# Fv variants against a zinc ribbon domain-containing protein

The target is a zinc ribbon domain-containing protein from Eubacteriales.

Target sequence: MMDAVKSVSTIRNFMGNAGRNTCNEYLYEALKDADEALQRQIPQKTKEETFDKDMKIGHVVFKAGTKVHHCPECLSMVTCSNNFCNRCGQALIW

Starting antibody Fv, heavy chain (H:) and light chain (L:), each numbered sequentially: VH: EVQLQQSGAELVKPGASVKLSCKASGYTFTDDNTHWVKQRPGRGLEWIGRIRLSIERIKYNLKFKSKATLTVDKPSSTAYMQLSSLTSEDSAVYYCARSGEEYYPQFIYWGQGTTLTVSS VL: QAVVTQESALTTSPGETVTLTCRSSTGDEEGLGRVNWVQEKPRHLFTGLIGGLGKRFPGVPARFSGSLIGNKAALTITGAQTEDEAIYFCALADGSSWVFGGGTKLTVL

In silico complex, binder last:
Amino acid sequence: MMDAVKSVSTIRNFMGNAGRNTCNEYLYEALKDADEALQRQIPQKTKEETFDKDMKIGHVVFKAGTKVHHCPECLSMVTCSNNFCNRCGQALIW
Amino acid sequence: EVQLQQSGAELVKPGASVKLSCKASGYTFTDDNTHWVKQRPGRGLEWIGRIRLSIERIKYNLKFKSKATLTVDKPSSTAYMQLSSLTSEDSAVYYCARSGEEYYPQFIYWGQGTTLTVSS
Amino acid sequence: QAVVTQESALTTSPGETVTLTCRSSTGDEEGLGRVNWVQEKPRHLFTGLIGGLGKRFPGVPARFSGSLIGNKAALTITGAQTEDEAIYFCALADGSSWVFGGGTKLTVL
């Protein structure tokens, strides 16, 4: 949360102004990687789904009417004890 | 009715850059993804990357990270993809596809495709 | 990166039930639950069919359904029609990325 929003904005302003004119593909890719990693530090609200009927996924049975939540970035199921998506590292707000 | 209108066919020389567009109409999305997909004959479909319109969250396929740059213009609900340092390998039909308000369906609406020909 | 495998071609007849499958080389069961099915008709006409937990997209006929069968995602057409002749792609999530299968050409005779 610190300055991740400001850092992303700064990186994108640099890439917009100088990114096309730089000859160093490694730096350009590194900045895209940094942008992606920093974006995951900016919290996003989970997405909610309700099952229409009893569902067995793997060895777990979800009863009809159960609400489940998904990571907004990678769509993996998450629980309210997760401050970060276990699959992709996205920061979560509940 | 939701429609994705892509920019017209492009004929460009090697080494140039091109910027393709994808404009949504018929429905205002508040939080959705625009995906970009490359199709070459006999090569199937290759996912290039996606950008979320509302917050400009970007994920690139590693293969295209140095080639493609995704942006959006939020007021016009238009997504863009710039392809740089073009070669003959970049000749293809490029599609945009958009999710709706639900996260799980990602490739609901498709544009008509933009044919890019890179020729000396 | 995962490889997504589909049948290359299938033939069916009007009124028959046909099932297309989609498998990831990594066997990621969670990724299979996020499958998206897409139909390509001639002249590059792409239409989304089903996504996520088997939800049909707006306007998709009820004869199309999605499921998981063992370690594969499946698209079933119950009562195939001649207009269902097309190429069908699945897309599977691989982390935050997506990988398309090679496509299945469905012929309806």

Everything reported here, structures and outcomes alike, was computed by a model of binding; nothing was measured.

## L:E29L, L:R34K, L:L53T

Predicted binding to the target after L:E29L, L:R34K and L:L53T: unchanged, tentatively. The starting design stayed the reference. All three residues sit in the light chain, the first two in CDR-L1 and the third in CDR-L2. L:E29 had only grazed target G58, and leucine lost even that. L:K34 kept the old arginine's contact with L75 and its hydrogen bond to S76, but not the one to the backbone of C74. L:T53 moved from F51 to M55. Lysine keeps arginine's positive charge, which may be why much of that site survived.

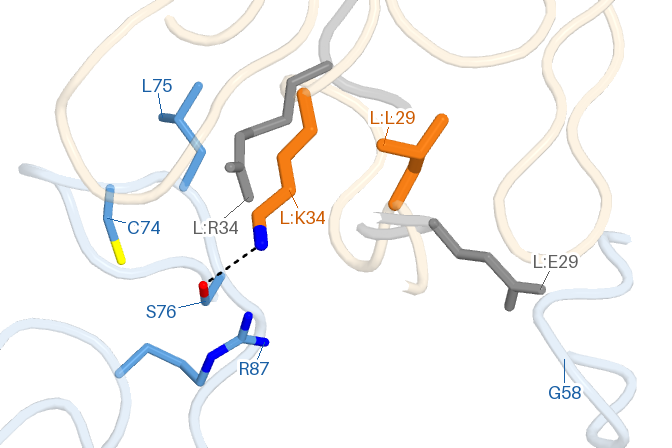
L:R34K and L:E29L, with old side chains in gray, new ones in orange and target residues G58, C74, L75, S76 and R87 in blue. Dashes in these pictures mark polar contacts in a single prediction; a bond that most other predictions lack is treated as absent in the text.

## H:D31N, H:R50S, H:R57H

Note on H:D31N, H:R50S and H:R57H: predicted binding went down, so the reference was kept. Before the change, H:D31 in CDR-H1 paired with target K47, while H:R50 and H:R57 in CDR-H2 both formed salt bridges with E73. H:N31 and H:S50 made no lasting contact with the target. H:H57 still reached Q39, Q44 and E73, and H:K59 swung from E36 to E73. The likely cost was lost charge pairing, since neither asparagine nor serine carries a charge, but the three mutations were not separated.

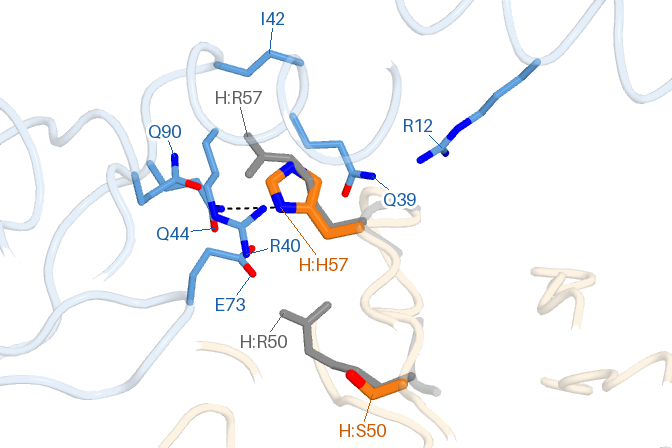
H:R57H and H:R50S near target residues R12, Q39, R40, I42, Q44, E73 and Q90.

## H:E56N

Following H:E56N, this binder was predicted to bind the target as strongly as before, and the reference did not change. H:E56, in CDR-H2, had met target R12 twice: its side chain through a salt bridge, its backbone through a hydrogen bond. Neutral asparagine gave up the first and kept the second. The salt bridge between H:D31 and K47 also disappeared. The surviving backbone bond may have been enough to hold this edge of the loop in place.

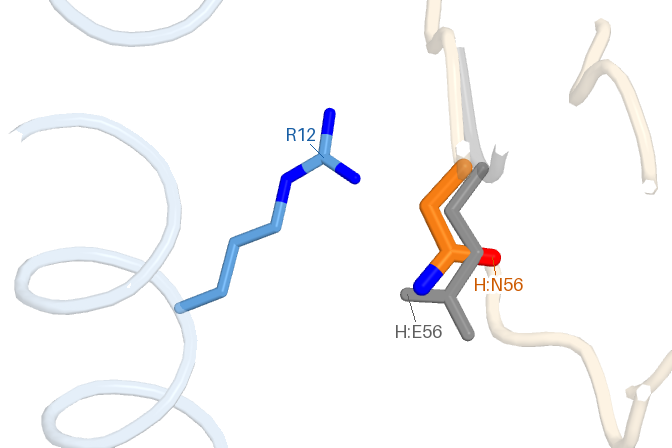
H:E56N beside target residue R12.

## L:S96A

Swapped into the reference, the L:S96A mutation was not predicted to alter binding to the target, and it was not carried forward. L:S96 lies in CDR-L3, where its side chain had hydrogen-bonded to target R40. Alanine cannot make that bond, and it rested against E73 and C74 instead. Elsewhere, L:K55 picked up a salt bridge with D52. The new contacts may have offset the lost one.

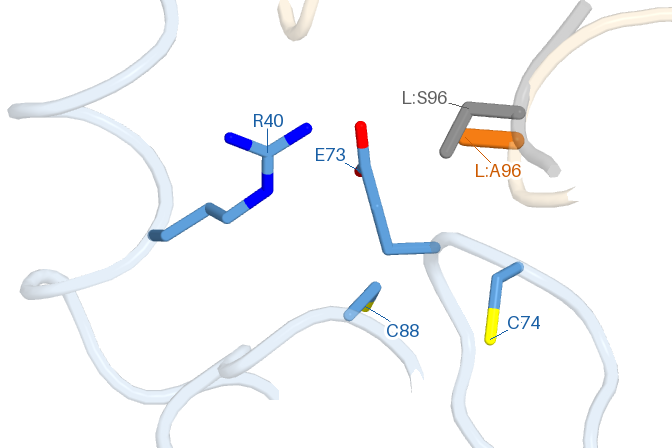
L:S96A among target residues R40, E73, C74 and C88.

## H:S99G, H:Y104D, L:D28A

Logged H:S99G, H:Y104D and L:D28A. Predicted affinity for the target: maintained, with the reference left as it was. H:S99, in CDR-H3, had no lasting target contact, and neither did glycine. In the same loop, H:Y104 had lain against target E49 and H70; H:D104 only brushed E49, an unfavorable neighbor for another acid. In CDR-L1, L:D28 lost its salt bridge with R87 on becoming alanine. H:Y103 gained a backbone hydrogen bond to E49, but the contacts do not clearly explain why so much loss cost nothing.

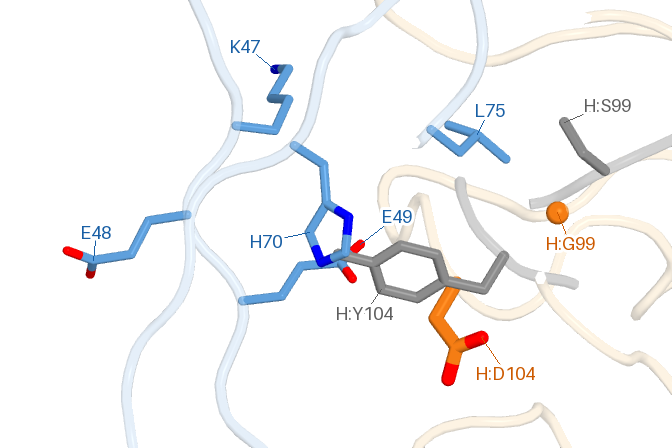
H:Y104D and H:S99G near target residues K47, E48, E49, H70 and L75.

## H:I58W

Modelled scoring of H:I58W against the target placed it above the reference, and the variant became the new reference. H:I58 sits in CDR-H2 and had touched the target only through a backbone hydrogen bond to Q39. Tryptophan gave up that bond and lay against R12, M15 and D35. The probable reason is size: a broad aromatic ring can cover more of this helical surface than isoleucine does. The contact between H:K65 and K32 was lost, evidently without canceling the gain.

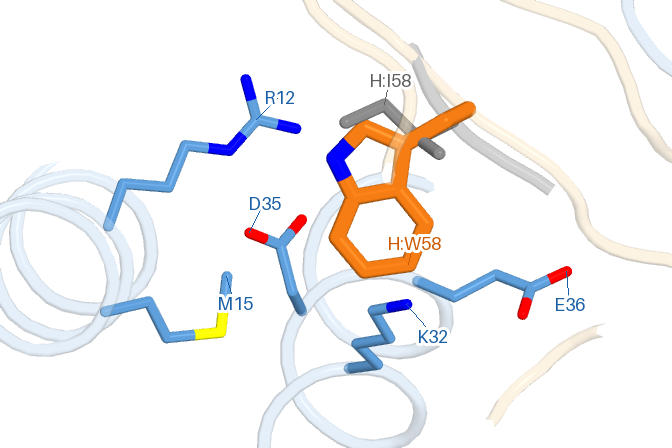
H:I58W against target residues R12, M15, K32, D35 and E36.

## L:R34Y

Predicted binding to the target after L:R34Y: unchanged, tentatively. The H:I58W variant remained the reference. In it, L:R34 in CDR-L1 touched target L75 and hydrogen-bonded to that residue's backbone, with its positive charge uncomfortably near R87. Tyrosine kept both L75 contacts and removed the like charge. With its main contacts preserved, a level result is unsurprising.

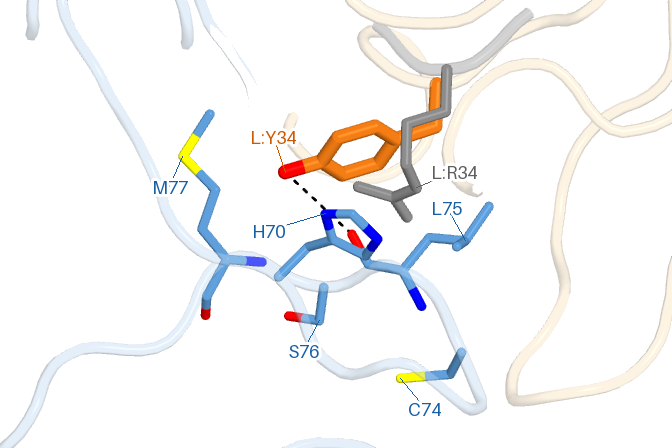
L:R34Y near target residues H70, C74, L75, S76 and M77.

## L:E29H

Note on L:E29H: predicted binding stayed put, and so did the reference. L:E29, in CDR-L1, had by now settled against target G58 and hydrogen-bonded to its backbone. Histidine kept neither contact. Nearby, L:R34 gained a hydrogen bond to the backbone of C74, while L:L53 exchanged M55 for E49. These shifts may have made up for the lost contact at G58.

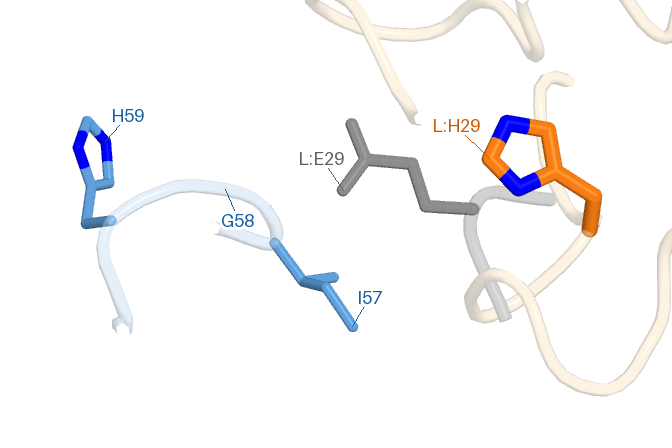
L:E29H beside target residues I57, G58 and H59.

## L:K55N

Following L:K55N, this binder was predicted to bind the target as strongly as before, and the reference stood. L:K55, in CDR-L2, had lain against target E49 and D52, two acids that suit its positive charge. Asparagine is shorter and neutral, and it only skimmed them. L:L53 next door moved onto E49 and T50, and H:Y104 met K47. The loss at position 55 may have been absorbed by these neighbors.

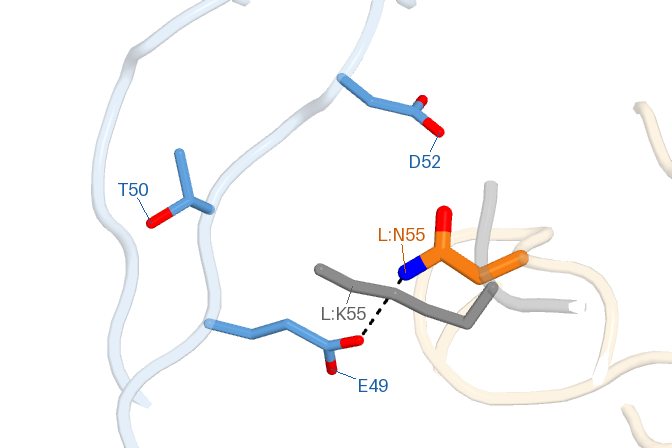
L:K55N facing target residues E49, T50 and D52.

## L:E29H, L:R34F, L:K55Y

Swapped into the reference, the combined L:E29H, L:R34F and L:K55Y change was predicted to impair binding to the target, and it was dropped. L:H29 again lost G58. L:F34 lay against target H70 and L75 but could not form the side-chain hydrogen bond that arginine had made to L75's backbone. L:Y55 no longer held E49 or D52. L:E29H had been level alone, which points toward the other two mutations or the combination, without saying which.

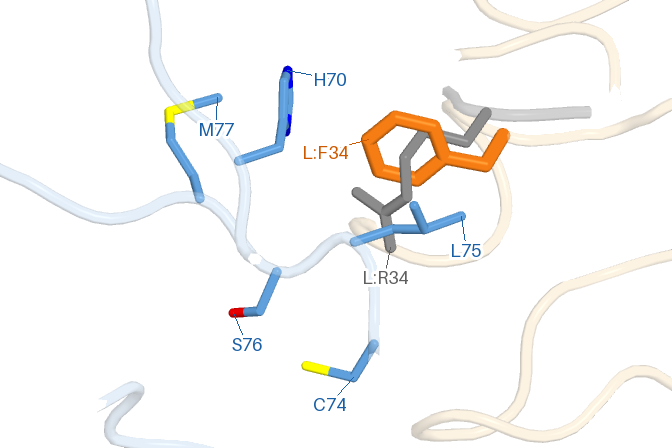
L:R34F against target residues H70, C74, L75, S76 and M77.

## L:A93I

Logged L:A93I. Predicted affinity for the target: improved, and the variant was carried forward as the reference. L:A93 is in CDR-L3 and had made no lasting contact with the target. Isoleucine reached C74 and L75. The longer hydrophobic side chain probably filled space that alanine had left open beside this nonpolar patch. L:E29 lost its hydrogen bond to the backbone of G58, though it stayed in touch with that residue.

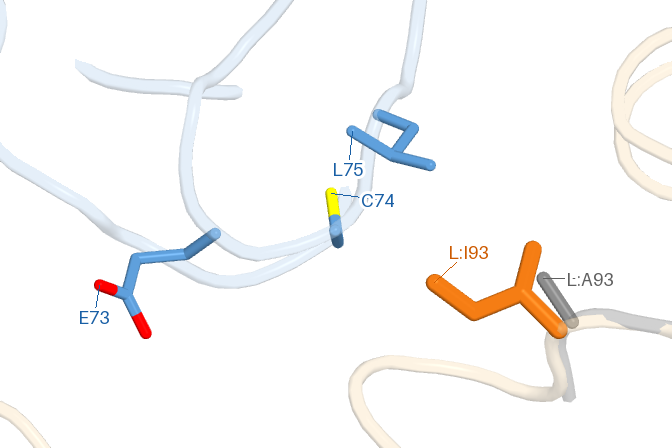
L:A93I reaching target residues E73, C74 and L75.

## L:E29V

Modelled scoring of L:E29V against the target placed it below the reference, which was retained. L:V29 lost the CDR-L1 contact with target G58. The neighbors suffered too: L:D28 lost its salt bridge with R87, and L:E30 let go of S76 and M77. Yet histidine at position 29 had also lost G58 without a predicted penalty, and similar neighboring losses had accompanied a level result with leucine. The contacts therefore do not fully explain this drop.

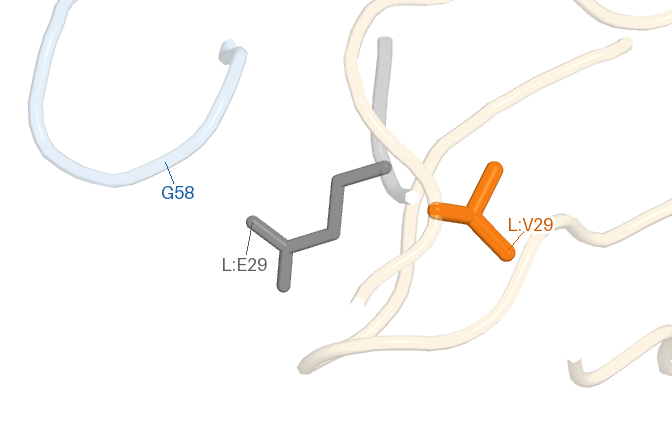
L:E29V beside target residue G58.

## L:L53T

Predicted binding to the target after L:L53T: reduced, tentatively. The reference was unchanged. L:L53, in CDR-L2, had covered target E49 and F51. Threonine hydrogen-bonded to E49 and touched F51 and M55, so the list of contacts hardly shrank. The likely weakness is that threonine is smaller and more polar, a poorer match for F51 and M55. The same mutation had passed without penalty in an earlier combination, so its cost may depend on the surrounding design.

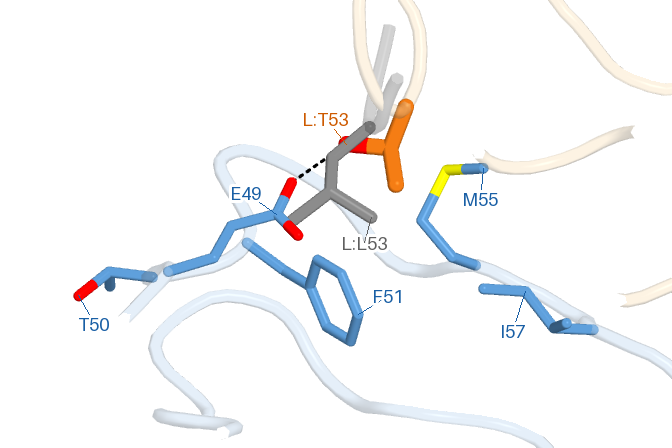
L:L53T among target residues E49, T50, F51, M55 and I57.

## H:R50K, H:W58Y, L:L53I

Note on H:R50K, H:W58Y and L:L53I: predicted binding went down, and none was kept. In CDR-H2, H:K50 only grazed target E73, where arginine had formed a salt bridge. H:Y58 kept contact with R12 and D35, added E36 and a hydrogen bond to D35, and lost M15. In CDR-L2, L:I53 left E49 and F51 for M55. The weakened pairing with E73 may have contributed, but the drop cannot be assigned to one mutation.

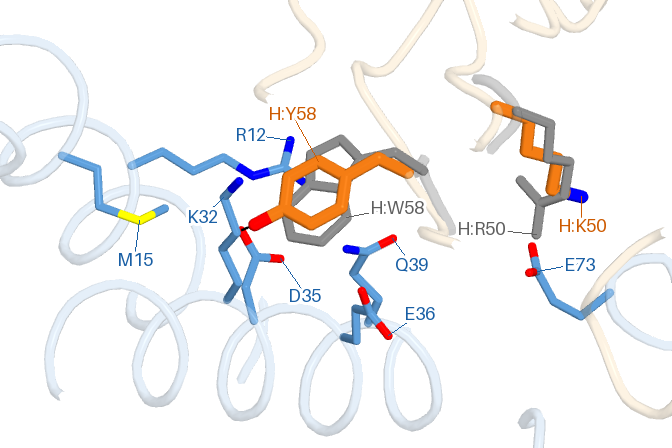
H:W58Y and H:R50K near target residues R12, M15, K32, D35, E36, Q39 and E73.

## H:Y104D, H:P105W, L:G95L

Following H:Y104D, H:P105W and L:G95L, this binder was predicted to bind the target more strongly, and it became the reference. H:D104, in CDR-H3, gave up tyrosine's contacts with target E49 and H70 and came only lightly near K47. Beside it, H:W105 reached L75, where proline had made no lasting contact. In CDR-L3, L:L95 lay against R87, which glycine had merely grazed. The two larger hydrophobic side chains plausibly added coverage, but no variant separated the three mutations.

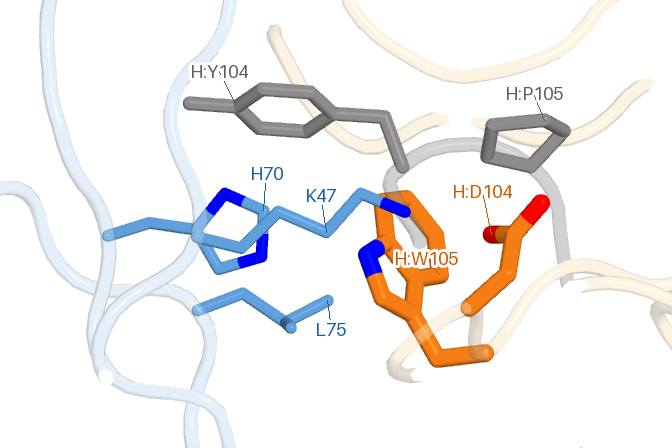
H:Y104D and H:P105W near target residues K47, H70 and L75, with the old binder laid onto the new pose.

## H:W58I, L:E29G, L:R34Y

Swapped into the reference, the H:W58I, L:E29G and L:R34Y combination was predicted to impair binding to the target, so the reference held. H:I58 recovered its backbone hydrogen bond to target Q39 but lost R12, K32 and D35. L:G29 only brushed G58. L:R34 had by now formed a salt bridge with E49; uncharged tyrosine could not, though it still met H70 and L75. Less coverage and less charge pairing may both have mattered, in unknown proportion.

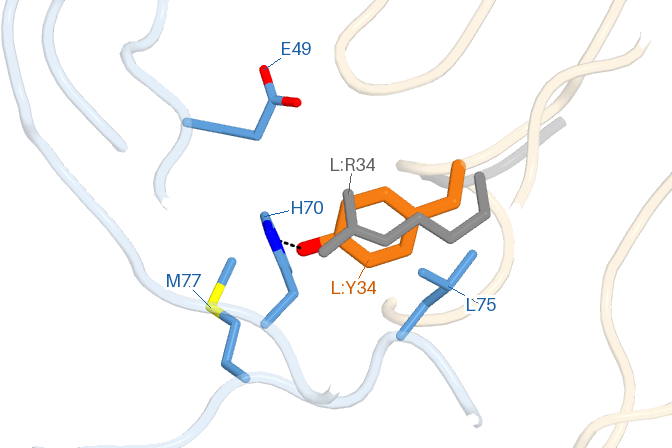
L:R34Y near target residues E49, H70, L75 and M77.

## H:W58I, H:Y103F, L:R34H

Logged H:W58I, H:Y103F and L:R34H. Predicted affinity for the target: maintained, with no change of reference. H:I58 kept target R12 and regained the backbone bond to Q39, but lost K32 and D35. H:F103, in CDR-H3, settled against K47. L:H34 lost the salt bridge with E49 while keeping H70, L75 and the hydrogen bond to L75's backbone. H:W105 also gained P72. These contacts may have balanced the losses.

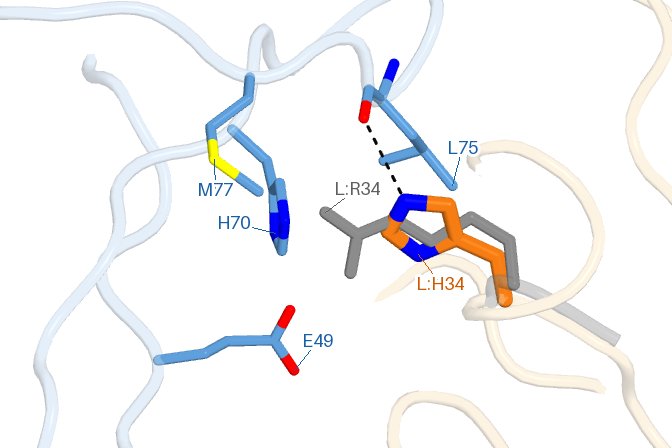
L:R34H near target residues E49, H70, L75 and M77.

## Final design

The best design overall carried H:I58W, H:Y104D, H:P105W, L:A93I and L:G95L. It was predicted to bind far better than the start, with moderate confidence in its modelled interface.

Final Fv, heavy and light chains: VH: EVQLQQSGAELVKPGASVKLSCKASGYTFTDDNTHWVKQRPGRGLEWIGRIRLSIERWKYNLKFKSKATLTVDKPSSTAYMQLSSLTSEDSAVYYCARSGEEYDWQFIYWGQGTTLTVSS VL: QAVVTQESALTTSPGETVTLTCRSSTGDEEGLGRVNWVQEKPRHLFTGLIGGLGKRFPGVPARFSGSLIGNKAALTITGAQTEDEAIYFCALIDLSSWVFGGGTKLTVL

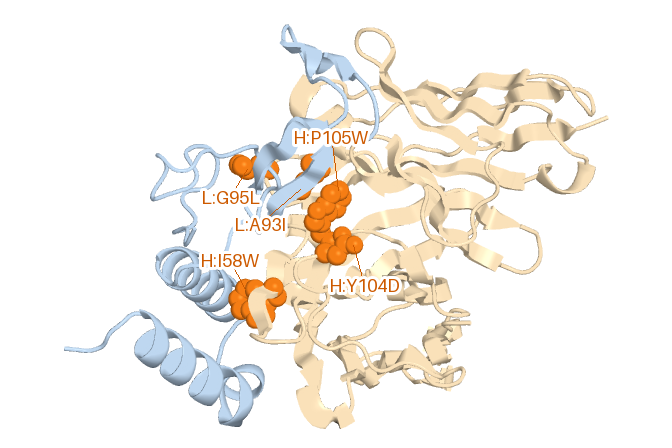
The whole final complex, target in pale blue and binder in pale orange, with side chains that differ from the start shown as orange spheres.

## What this target wants from a binder

The predictions favor large hydrophobic side chains where the binder meets the target's nonpolar patches. The clearest case is L:93, where isoleucine against C74 and L75 beat alanine on its own. Tryptophan at H:58 also won alone, over R12 and D35, although a later return to isoleucine alongside two other mutations came out level. H:W105 and L:L95 look useful against L75 and R87, but they arrived together with H:Y104D.

At L:53, leucine is the safer choice: threonine alone was predicted to be worse, and isoleucine appeared only in a losing combination.

Positive charge appears to suit E73. Keeping arginine at H:50 and H:57 is sensible, because the combinations that altered them fell, though neither position was tested alone. H:K59 with E36 and H:K65 with D33 are modelled charge pairs that were never mutated.

Other positions look more forgiving. H:E56N, L:S96A and L:K55N each held level alone. L:34 accepted tyrosine in one setting, but arginine later gained a salt bridge with E49, and replacements there had mixed results in combinations. At L:29, histidine was tolerated and valine was not, so glutamate remains the cautious choice.

What to avoid, on these predictions, is stripping several charged contacts at once, or trading hydrophobic coverage for smaller, more polar side chains.